# A nanobody against a Hymenobacter outer membrane protein

A lysine stood out at this site, projecting from a helix beside a β-strand whose backbone was open to pairing. The target was an outer membrane protein from Hymenobacter, possibly a single domain of it, and the binder was a 121-residue nanobody. All structures and binding effects described here were computed rather than observed.

Target sequence: MAEVLALLRQNPQLRLAVQGHTDNVGTAARNQQLSDDRASAVVTELTQAGIAAGRLQTAGFGQTKPLADNSTEEGRAKNRRVELVKL

Starting nanobody: EVQLVESGGGTVQPGGSLRLSCEVSGTIFRIDSMGWDRQAPGKQRELVATISSNGRTYYADSVKGRFAISRDKDKNTVYLEMNNLKPEDTAVYYCDVYVYLDSGLPASLSWGQGTQVTVSS

A model of the two together, with the target as the first chain:
């Protein structure tokens, strides 16, 4: 989190979408909720550290956007992530 | 400031080849993996390929055997060699960077403006 805070503080014009993702373990509905919660937790920490809420958006994508192979634990671990999208 | 700059797109005929590049500069993050997504008109953004720091690669089924991803381990640069291009490969291609935050949370950066690839007769 310190790296994301530093990035936002060093670049006052920067706006980010924080997008949550999961692996494919569990139901799609549960994973959608988990990804939403993951993104919201990150944004809450950033706003509590002083980042203006208007600089941040949240979204969850559940298991629909895998980065790595869900058939291996290594791949699933990489899919359990947030995505930082420059707005 | 962190920047991701995609390049190498263009217009080619079916069966042609292109080589995309993405350079990452100014990052305070330790980069673990790099990759490419694409978005065709009217379609959702889809994963194309990734390459990890140890060289392990992943490809979408639609591009296996035609595309090859590589990275320059001395620079934060990733390449996508696209061969035997088809009209369905027409899309804006985006560079992705995978990092770990200091909490251990995996994160990806989708910062670039993308580079257009058009495959048309």
């Amino acid at each position: 989190m310190a790296e994301v805070l530093a990035l936002l503080r060093q670049n006052p014009q920067l706006r980010l979408a924080v997008q949550g993702h999961t692996d494919n373990v569990g139901t799609a509905a549960r994973n959608q909720q988990l990804s939403d919660d993951r993104a919201s937790a990150v944004v809450t920490e950033l706003t509590q550290a002083g980042i203006a809420a208007g600089r941040l958006q949240t979204a969850g994508f559940g298991q629909t956007k895998p980065l790595a192979d869900n058939s291996t634990e290594e791949g699933r671990a990489k899919n359990r992530r947030v995505e930082l999208v420059k707005l | 400031e962190v920047q991701l700059v995609e390049s190498g797109g263009g217009t080619v005929q079916p069966g042609g080849s292109l080589r995309l590049s993405c350079e990452v500069s100014g990052t305070i993050f330790r980069i673990d993996s790099m990759g490419w997504d694409r978005q065709a008109p009217g379609k959702q953004r889809e994963l194309v390929a990734t390459i990890s720091s140890n060289g392990r690669t992943y490809y979408a089924d639609s591009v296996k055997g035609r595309f090859a991803i590589s990275r320059d381990k001395d620079k934060n640069t990733v390449y996508l060699e696209m061969n035997n291009l088809k009209p369905e490969d027409t899309a804006v291609y985006y560079c992705d960077v995978y990092v770990y935050l200091d909490s251990g949370l995996p994160a990806s950066l989708s910062w670039g403006q993308g580079t257009q690839v058009t495959v048309s007769s």

Numbering is sequential along each chain, with no antibody scheme applied. In the starting model, the binder's CDR3 ran along the target strand from Val82 to Lys86, paired backbone to backbone. The lysine, target Lys78, formed a salt bridge with binder Asp32, while CDR1 lay against Glu3 near the target's N-terminus. Each round mutated the best design so far and was compared with it.

## The CDR3 strand and its surroundings

The first round changed the binder by Ser110Glu. The serine had hydrogen-bonded to target Glu83, and its backbone had paired with Leu84 and Lys86. What followed for predicted binding was a large impairment. The variant could not be placed reliably on the target. A carboxylate here probably repelled Glu83, which already had binder Asp37 and Asp96 nearby.

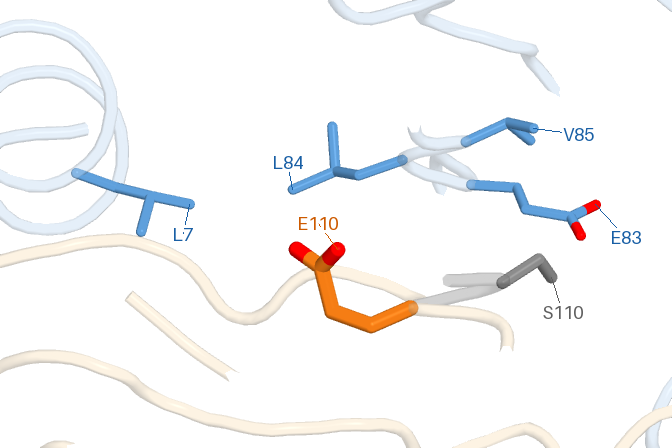
Ser110Glu overlaid on the earlier pose near target Glu83 and Leu84, with the old side chain gray, the new one orange and target residues blue. Each close-up shows one of several predicted models, with close polar atoms joined by dashes; a bond that most other predictions lack is treated as absent in the text.

Leu105Gly + Pro106Gly replaced a leucine resting on target Val82 and a proline that lay against Arg81 and shared backbone bonding with Val82. This yielded a binder predicted to grip far less firmly, and no convincing pose emerged. Adjacent glycines remove packing surface and loosen a loop, which may have made strand pairing costly, though the mutations could not be judged separately.

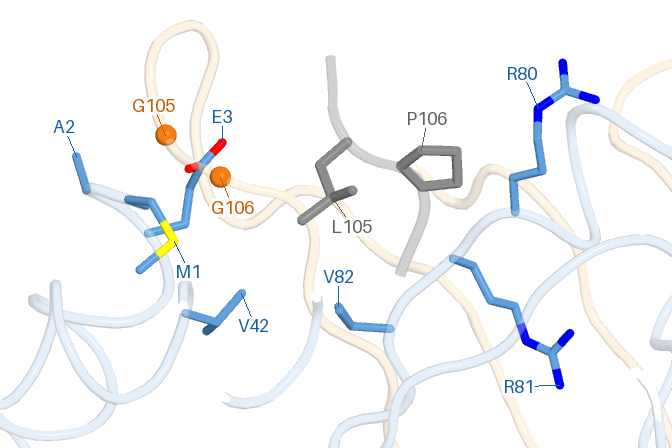
Leu105Gly + Pro106Gly overlaid on the earlier pose, with target Arg80, Arg81 and Val82.

Arg56Asn altered a CDR2 residue that only grazed target Glu74. The model suggested that affinity stayed about where it was, and the mutation was not kept. The asparagine made no lasting contact, so the arginine had probably contributed little despite its complementary charge.

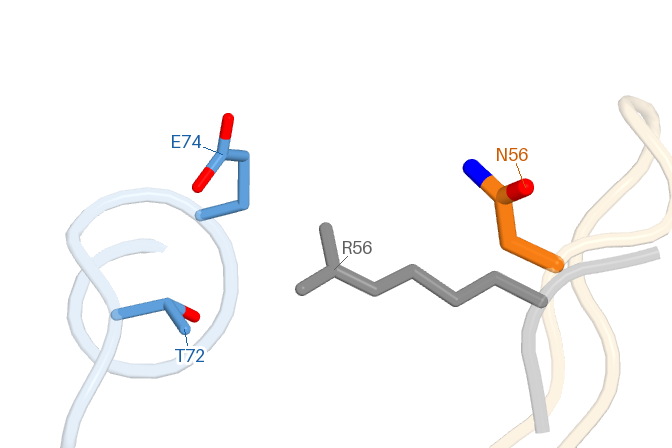
Arg56Asn beside target Thr72 and Glu74.

Leu109Tyr enlarged a side chain that sat against target Leu84. In the prediction, this binder greatly underperformed the best design so far. Its position on the target became uncertain, perhaps because a long ring with a polar tip fitted poorly into a leucine-against-leucine contact.

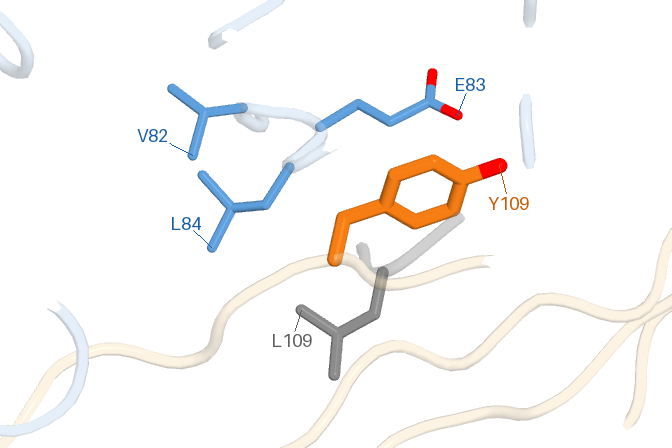
Leu109Tyr overlaid on the earlier pose, next to target Val82, Glu83 and Leu84.

Next came Leu101Ser, at a residue that lightly brushed target Met1, Glu3 and Val4. Predicted binding was impaired, and again no dependable pose was found. Such faint contacts hardly explained the result, although the leucine may have helped shape the loop. The starting design remained the reference.

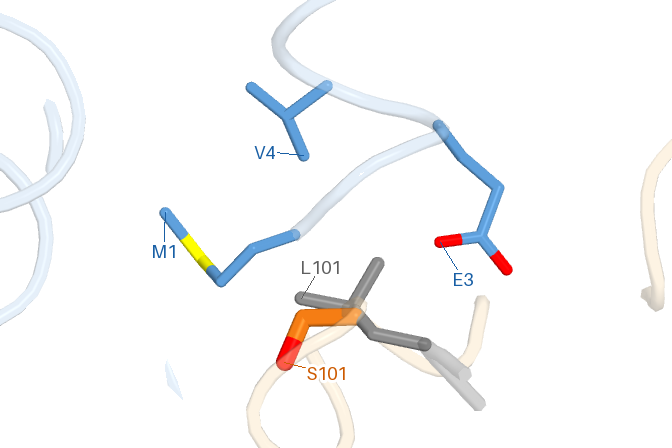
Leu101Ser overlaid on the earlier pose, near target Met1, Glu3 and Val4.

## Around Lys78 and the target's arginines

Tyr98Arg replaced a ring that leaned on target Leu67 and Lys78 and hydrogen-bonded to the Lys78 backbone. The resulting binder was predicted to hold the target more firmly and became the best design so far.

The arginine kept both interactions with Lys78, gave up Leu67 and came close to the like-charged Arg81. Along the strand, binder Ser108 settled against Glu83 and Trp111 bonded to the Leu84 backbone, while Ser110 lost its pairing with Leu84. The benefit may have come from this rearrangement, or from adding positive charge near the acidic cluster around Glu83.

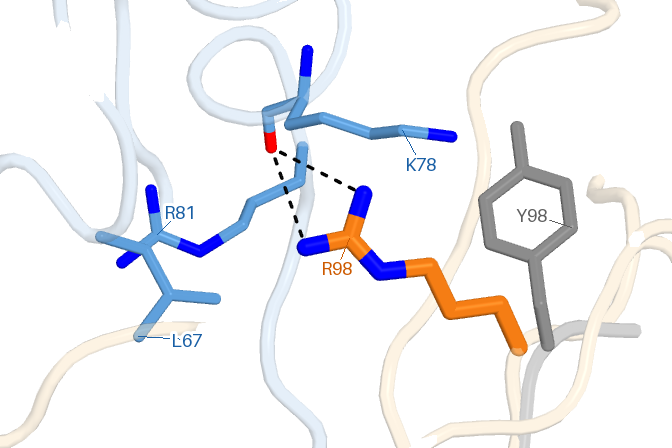
Tyr98Arg with target Leu67, Lys78 and Arg81, the old binder overlaid on the new pose.

Tyr58Ser + Leu105Met changed a tyrosine lying on target Glu74 and Lys78 and a leucine now lodged against Arg38 and Arg80. The model put affinity much lower than before. Ser58 hydrogen-bonded to Glu74 and Lys78, Met105 touched Arg38, Arg81 and Val82, and binder Thr50 lost a hydrogen bond to Lys78. Exposed polar bonds may have been a poor exchange for the ring's broad surface, but the methionine could also have been responsible.

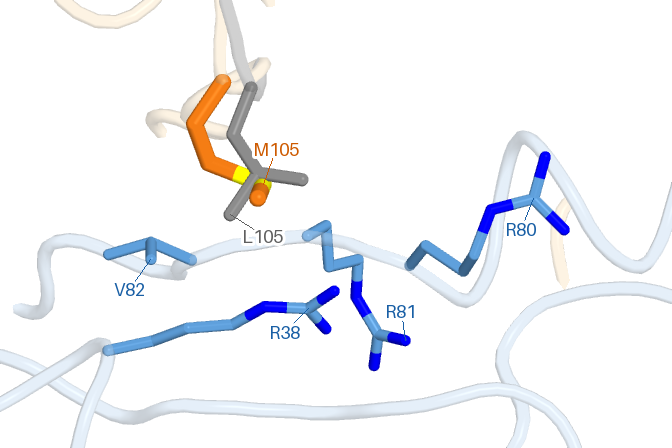
Leu105Met among target Arg38, Arg80, Arg81 and Val82.

Leu105Ile alone varied the same residue against target Arg38 and Arg80. This binder roughly matched the best design so far in predicted binding and was not adopted. Isoleucine kept those contacts and added Arg81. Elsewhere, the backbone of binder Arg30 bonded to Glu3, and binder Asp102 left Met1. Arginines have greasy stems, which either isomer could apparently cover.

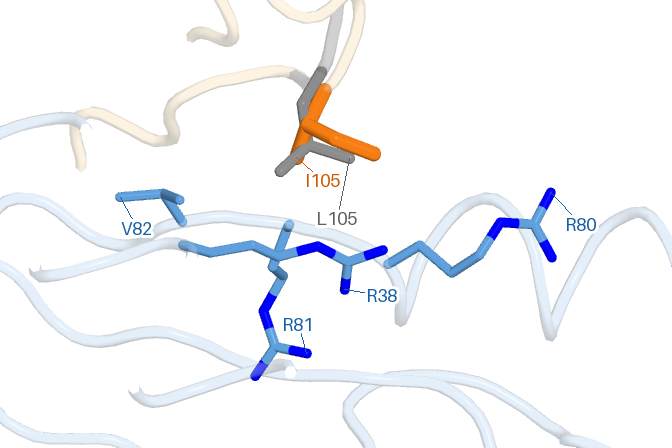
Leu105Ile with target Arg38, Arg80, Arg81 and Val82.

The binder was then changed by Pro106Tyr, where the proline's steady contact was its backbone bond to target Val82. There was no net effect on predicted binding, so proline stayed. Tyrosine preserved the bond, suggesting that the main chain mattered most here. Binder Phe29 gained Leu7 and Leu101 paired with the Met1 backbone, but Asp102 left Met1. Binder Arg98 lost its bond to Lys78 and now lay near that residue's charge instead of Arg81's. These shifts may have cancelled.

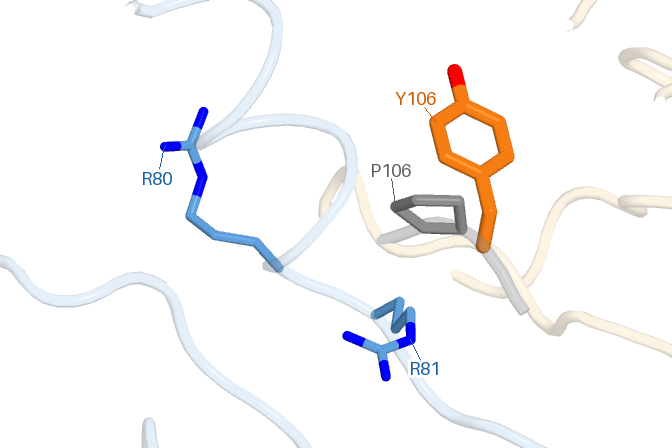
Pro106Tyr beside target Arg80 and Arg81.

Thr27Leu + Leu105Gln combined a CDR1 threonine skimming target Gln10 with the leucine on Arg38 and Arg80. The pair yielded a binder expected to grip less firmly. Leu27 found no stable partner, and Gln105 left the arginines for Val82. Binder Phe29 reached Leu7, and Asp102 bonded to the Met1 backbone and escaped target Glu45, without rescuing the design. Uncovering the arginine stems was a plausible cause, though it was not isolated.

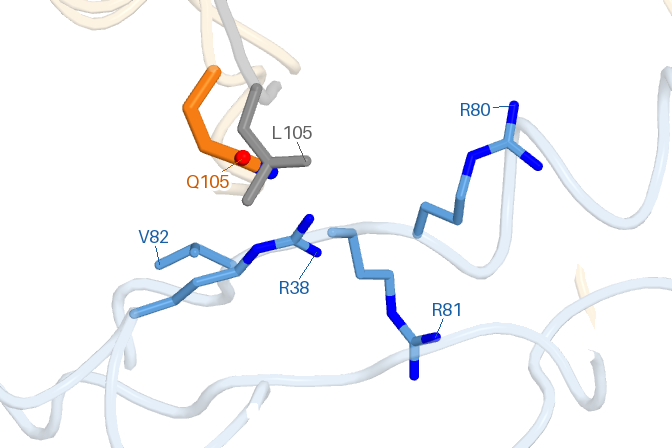
Leu105Gln near target Arg38, Arg80, Arg81 and Val82.

## Leu84 and the N-terminal helix

Leu109Ser shrank the side chain resting on target Leu84. The model suggested far lower affinity and gave no trustworthy pose. Since tyrosine had also fared badly, this position seemed to need a nonpolar side chain of about leucine's size.

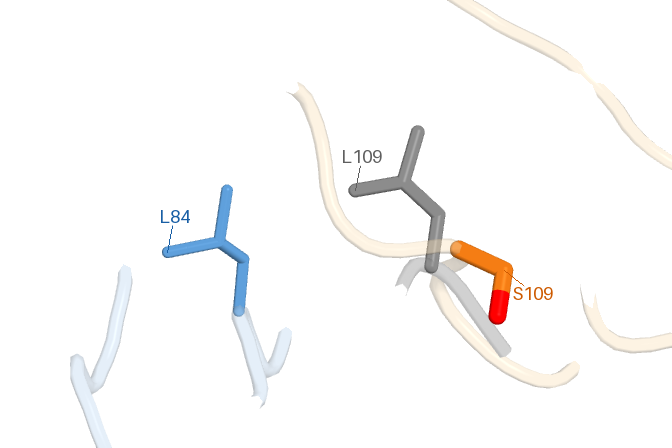
Leu109Ser overlaid on the earlier pose, opposite target Leu84.

Val99Leu lengthened a CDR3 residue that had no consistent target contact. This binder was predicted to outbind the best design so far and took its place, carrying Arg98 along. The leucine reached target Glu3, while binder Thr27 met Gln10, Pro106 regained Arg81 and Ser108 left Glu83. The extra carbon probably helped close a gap against the helix.

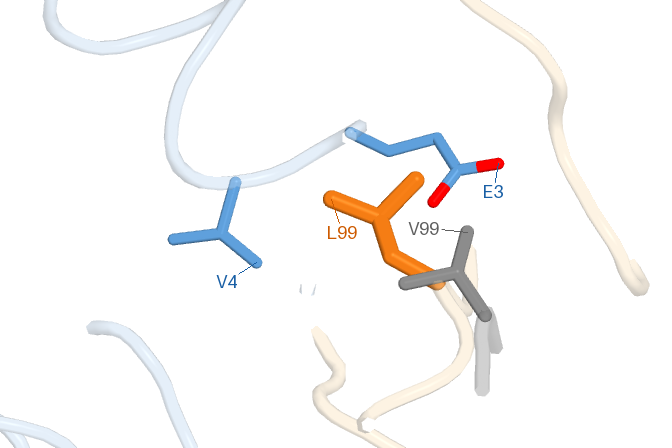
Val99Leu facing target Glu3 and Val4.

Leu99Glu then changed that same leucine on target Glu3. The predicted consequence was a severe impairment. Glutamate still reached Glu3, but brought a matching negative charge. Binder Tyr100 and Asp102 lost their contacts with Met1, although Phe29 gained Glu3. Repulsion likely disturbed the loop's seating on the N-terminus, so reach alone was not enough.

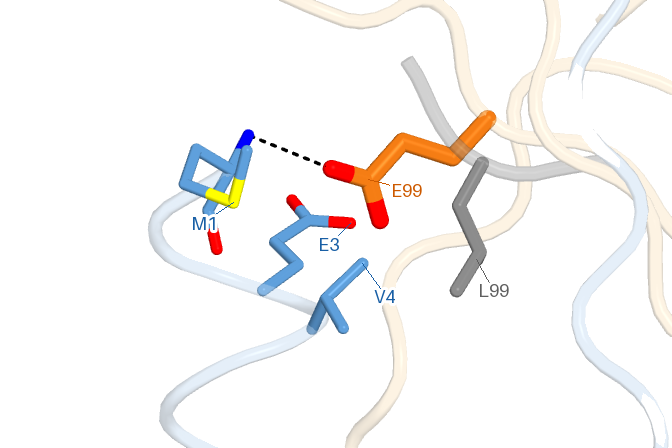
Leu99Glu with target Met1, Glu3 and Val4.

## The flanks of the paired strand

Pro106Leu replaced the proline that touched target Arg81 and paired with Val82. It gave a binder with a weaker predicted grip. The backbone bond survived, while the Arg81 contact disappeared. That loss may have contributed, but tyrosine had been tolerated without touching Arg81, in a design where proline had no steady contact with it either. The cause remained uncertain.

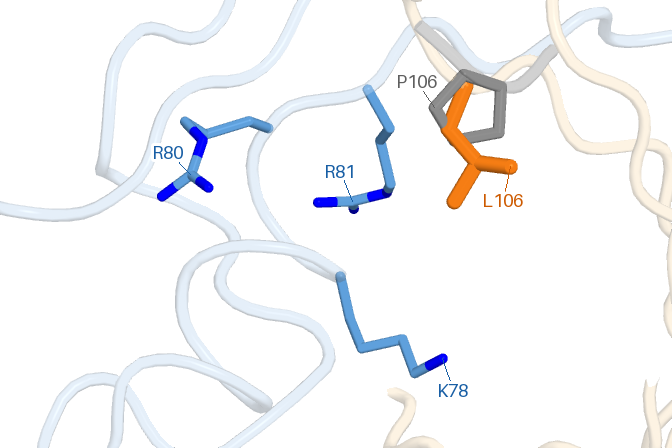
Pro106Leu near target Lys78, Arg80 and Arg81.

Ile28Leu altered a CDR1 residue that by now had no regular target partner. Modelled affinity was essentially unchanged, and isoleucine was retained. Leu28 just grazed target Glu3 and binder Phe29 settled against it, while binder Glu1 lost a salt bridge to Lys86. These peripheral changes apparently added up to little.

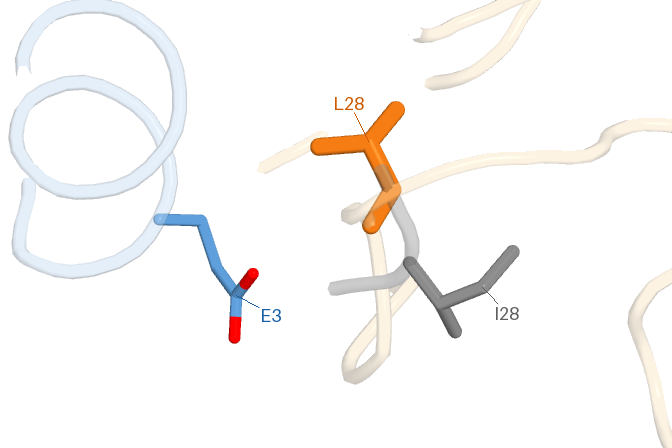
Ile28Leu beside target Glu3.

Thr50Trp + Leu109Ile changed a threonine in marginal contact with target Lys78 and a leucine that, in this model, only skimmed Leu7 and Leu84. The binder was predicted to underperform the best design so far. Yet Trp50 lay against Lys78, Ile109 against Leu84, binder Leu47 against Ala68 and Ser108 against Glu83. The added contacts did not explain the decline. Strain from the indole or the β-branched isoleucine was possible, but neither was tested alone.

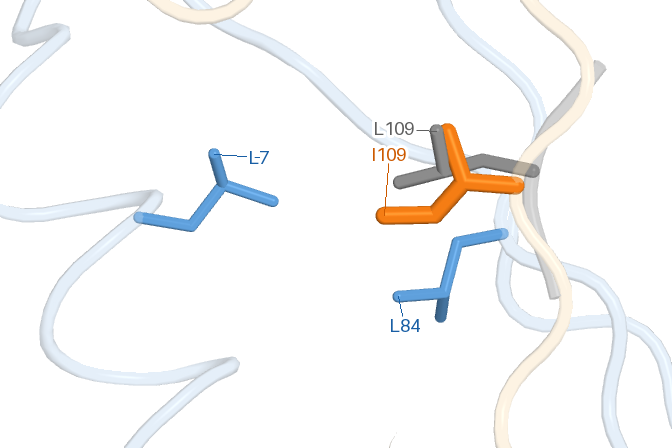
Leu109Ile with target Leu7 and Leu84.

Arg30Tyr + Pro106Ser changed a CDR1 arginine lying against target Glu3, along with the proline at Arg81 and Val82. Predicted binding was enhanced, and both mutations joined Arg98 and Leu99 in the best design so far. Tyr30 only brushed Glu3, Ser106 kept the Val82 bond without touching Arg81, and binder Asp102 left Met1. The contacts offered no clear reason, and neither mutation could take the credit alone. Evidently, touching Arg81 from position 106 was not essential.

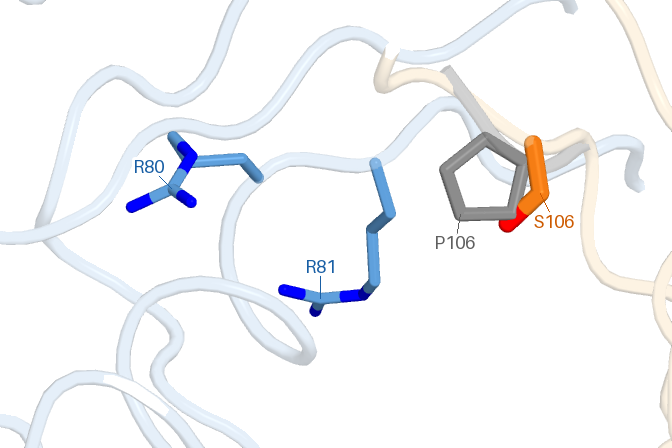
Pro106Ser next to target Arg80 and Arg81.

Leu105Ile was tried on this background, where the leucine still rested on target Arg38 and Arg80. The resulting binder was predicted to hold about as firmly, so leucine stayed. Isoleucine again kept the arginines and added Arg81, supporting the inference that either branched side chain suited this surface.

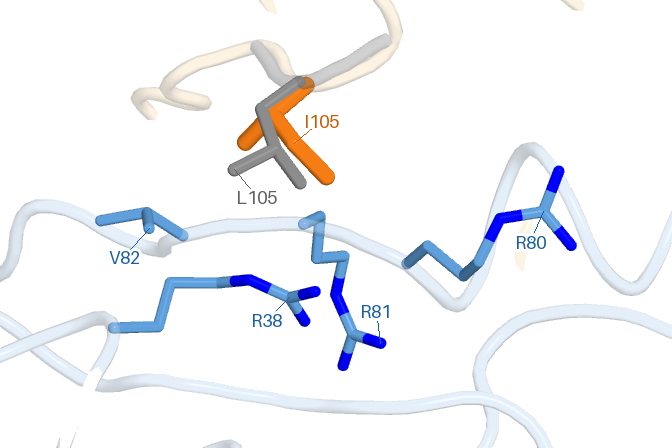
Leu105Ile among target Arg38, Arg80, Arg81 and Val82.

## The assembled interface

The best design overall carried Arg30Tyr + Tyr98Arg + Val99Leu + Pro106Ser. It was predicted to bind far better than the start, with a confidently modelled interface.

Final nanobody: EVQLVESGGGTVQPGGSLRLSCEVSGTIFYIDSMGWDRQAPGKQRELVATISSNGRTYYADSVKGRFAISRDKDKNTVYLEMNNLKPEDTAVYYCDVRLYLDSGLSASLSWGQGTQVTVSS

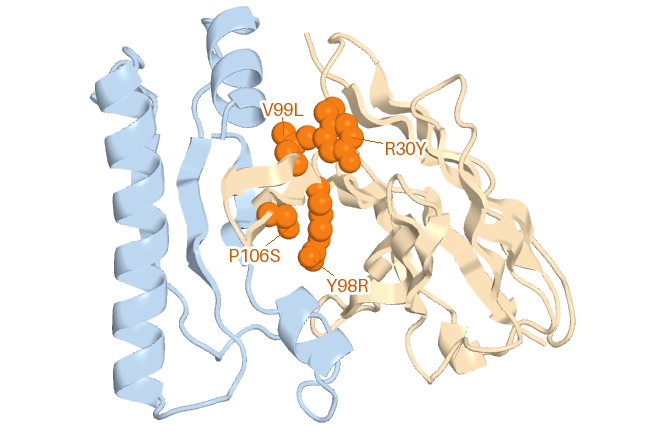
The whole final complex, with the target pale blue, the binder pale orange and side chains that differ from the start as orange spheres.

## What this target wants

The predictions favored a CDR3 that paired with the target strand, with binder Ser106 and Ser108 bonding to the backbone at Val82 and Leu84. Nonpolar side chains flanked that pairing: Leu109 on target Leu84, Trp111 on Leu14, Leu16 and Lys86, and leucine or isoleucine at 105 over Arg38 and Arg80.

At the target's N-terminus, they favored leucine at binder position 99 against Glu3 and Val4, and keeping Leu101, which joined Tyr100 in bonding to the Met1 backbone. Around target Lys78, arginine was preferred to tyrosine at binder position 98. Binder Tyr58 and Leu47 also covered that lysine in the final model, though neither was tested alone. Positions 28 and 56 tolerated the substitutions tried.

The predictions argued against glutamate at binder positions 99 and 110, facing target Glu3 and Glu83, and against serine at 101, serine or tyrosine at 109, leucine at 106, and glycines together at 105 and 106. Extra contacts alone did not ensure better predicted binding. The favored designs preserved the backbone pairing and surrounded it with side chains of suitable size and charge.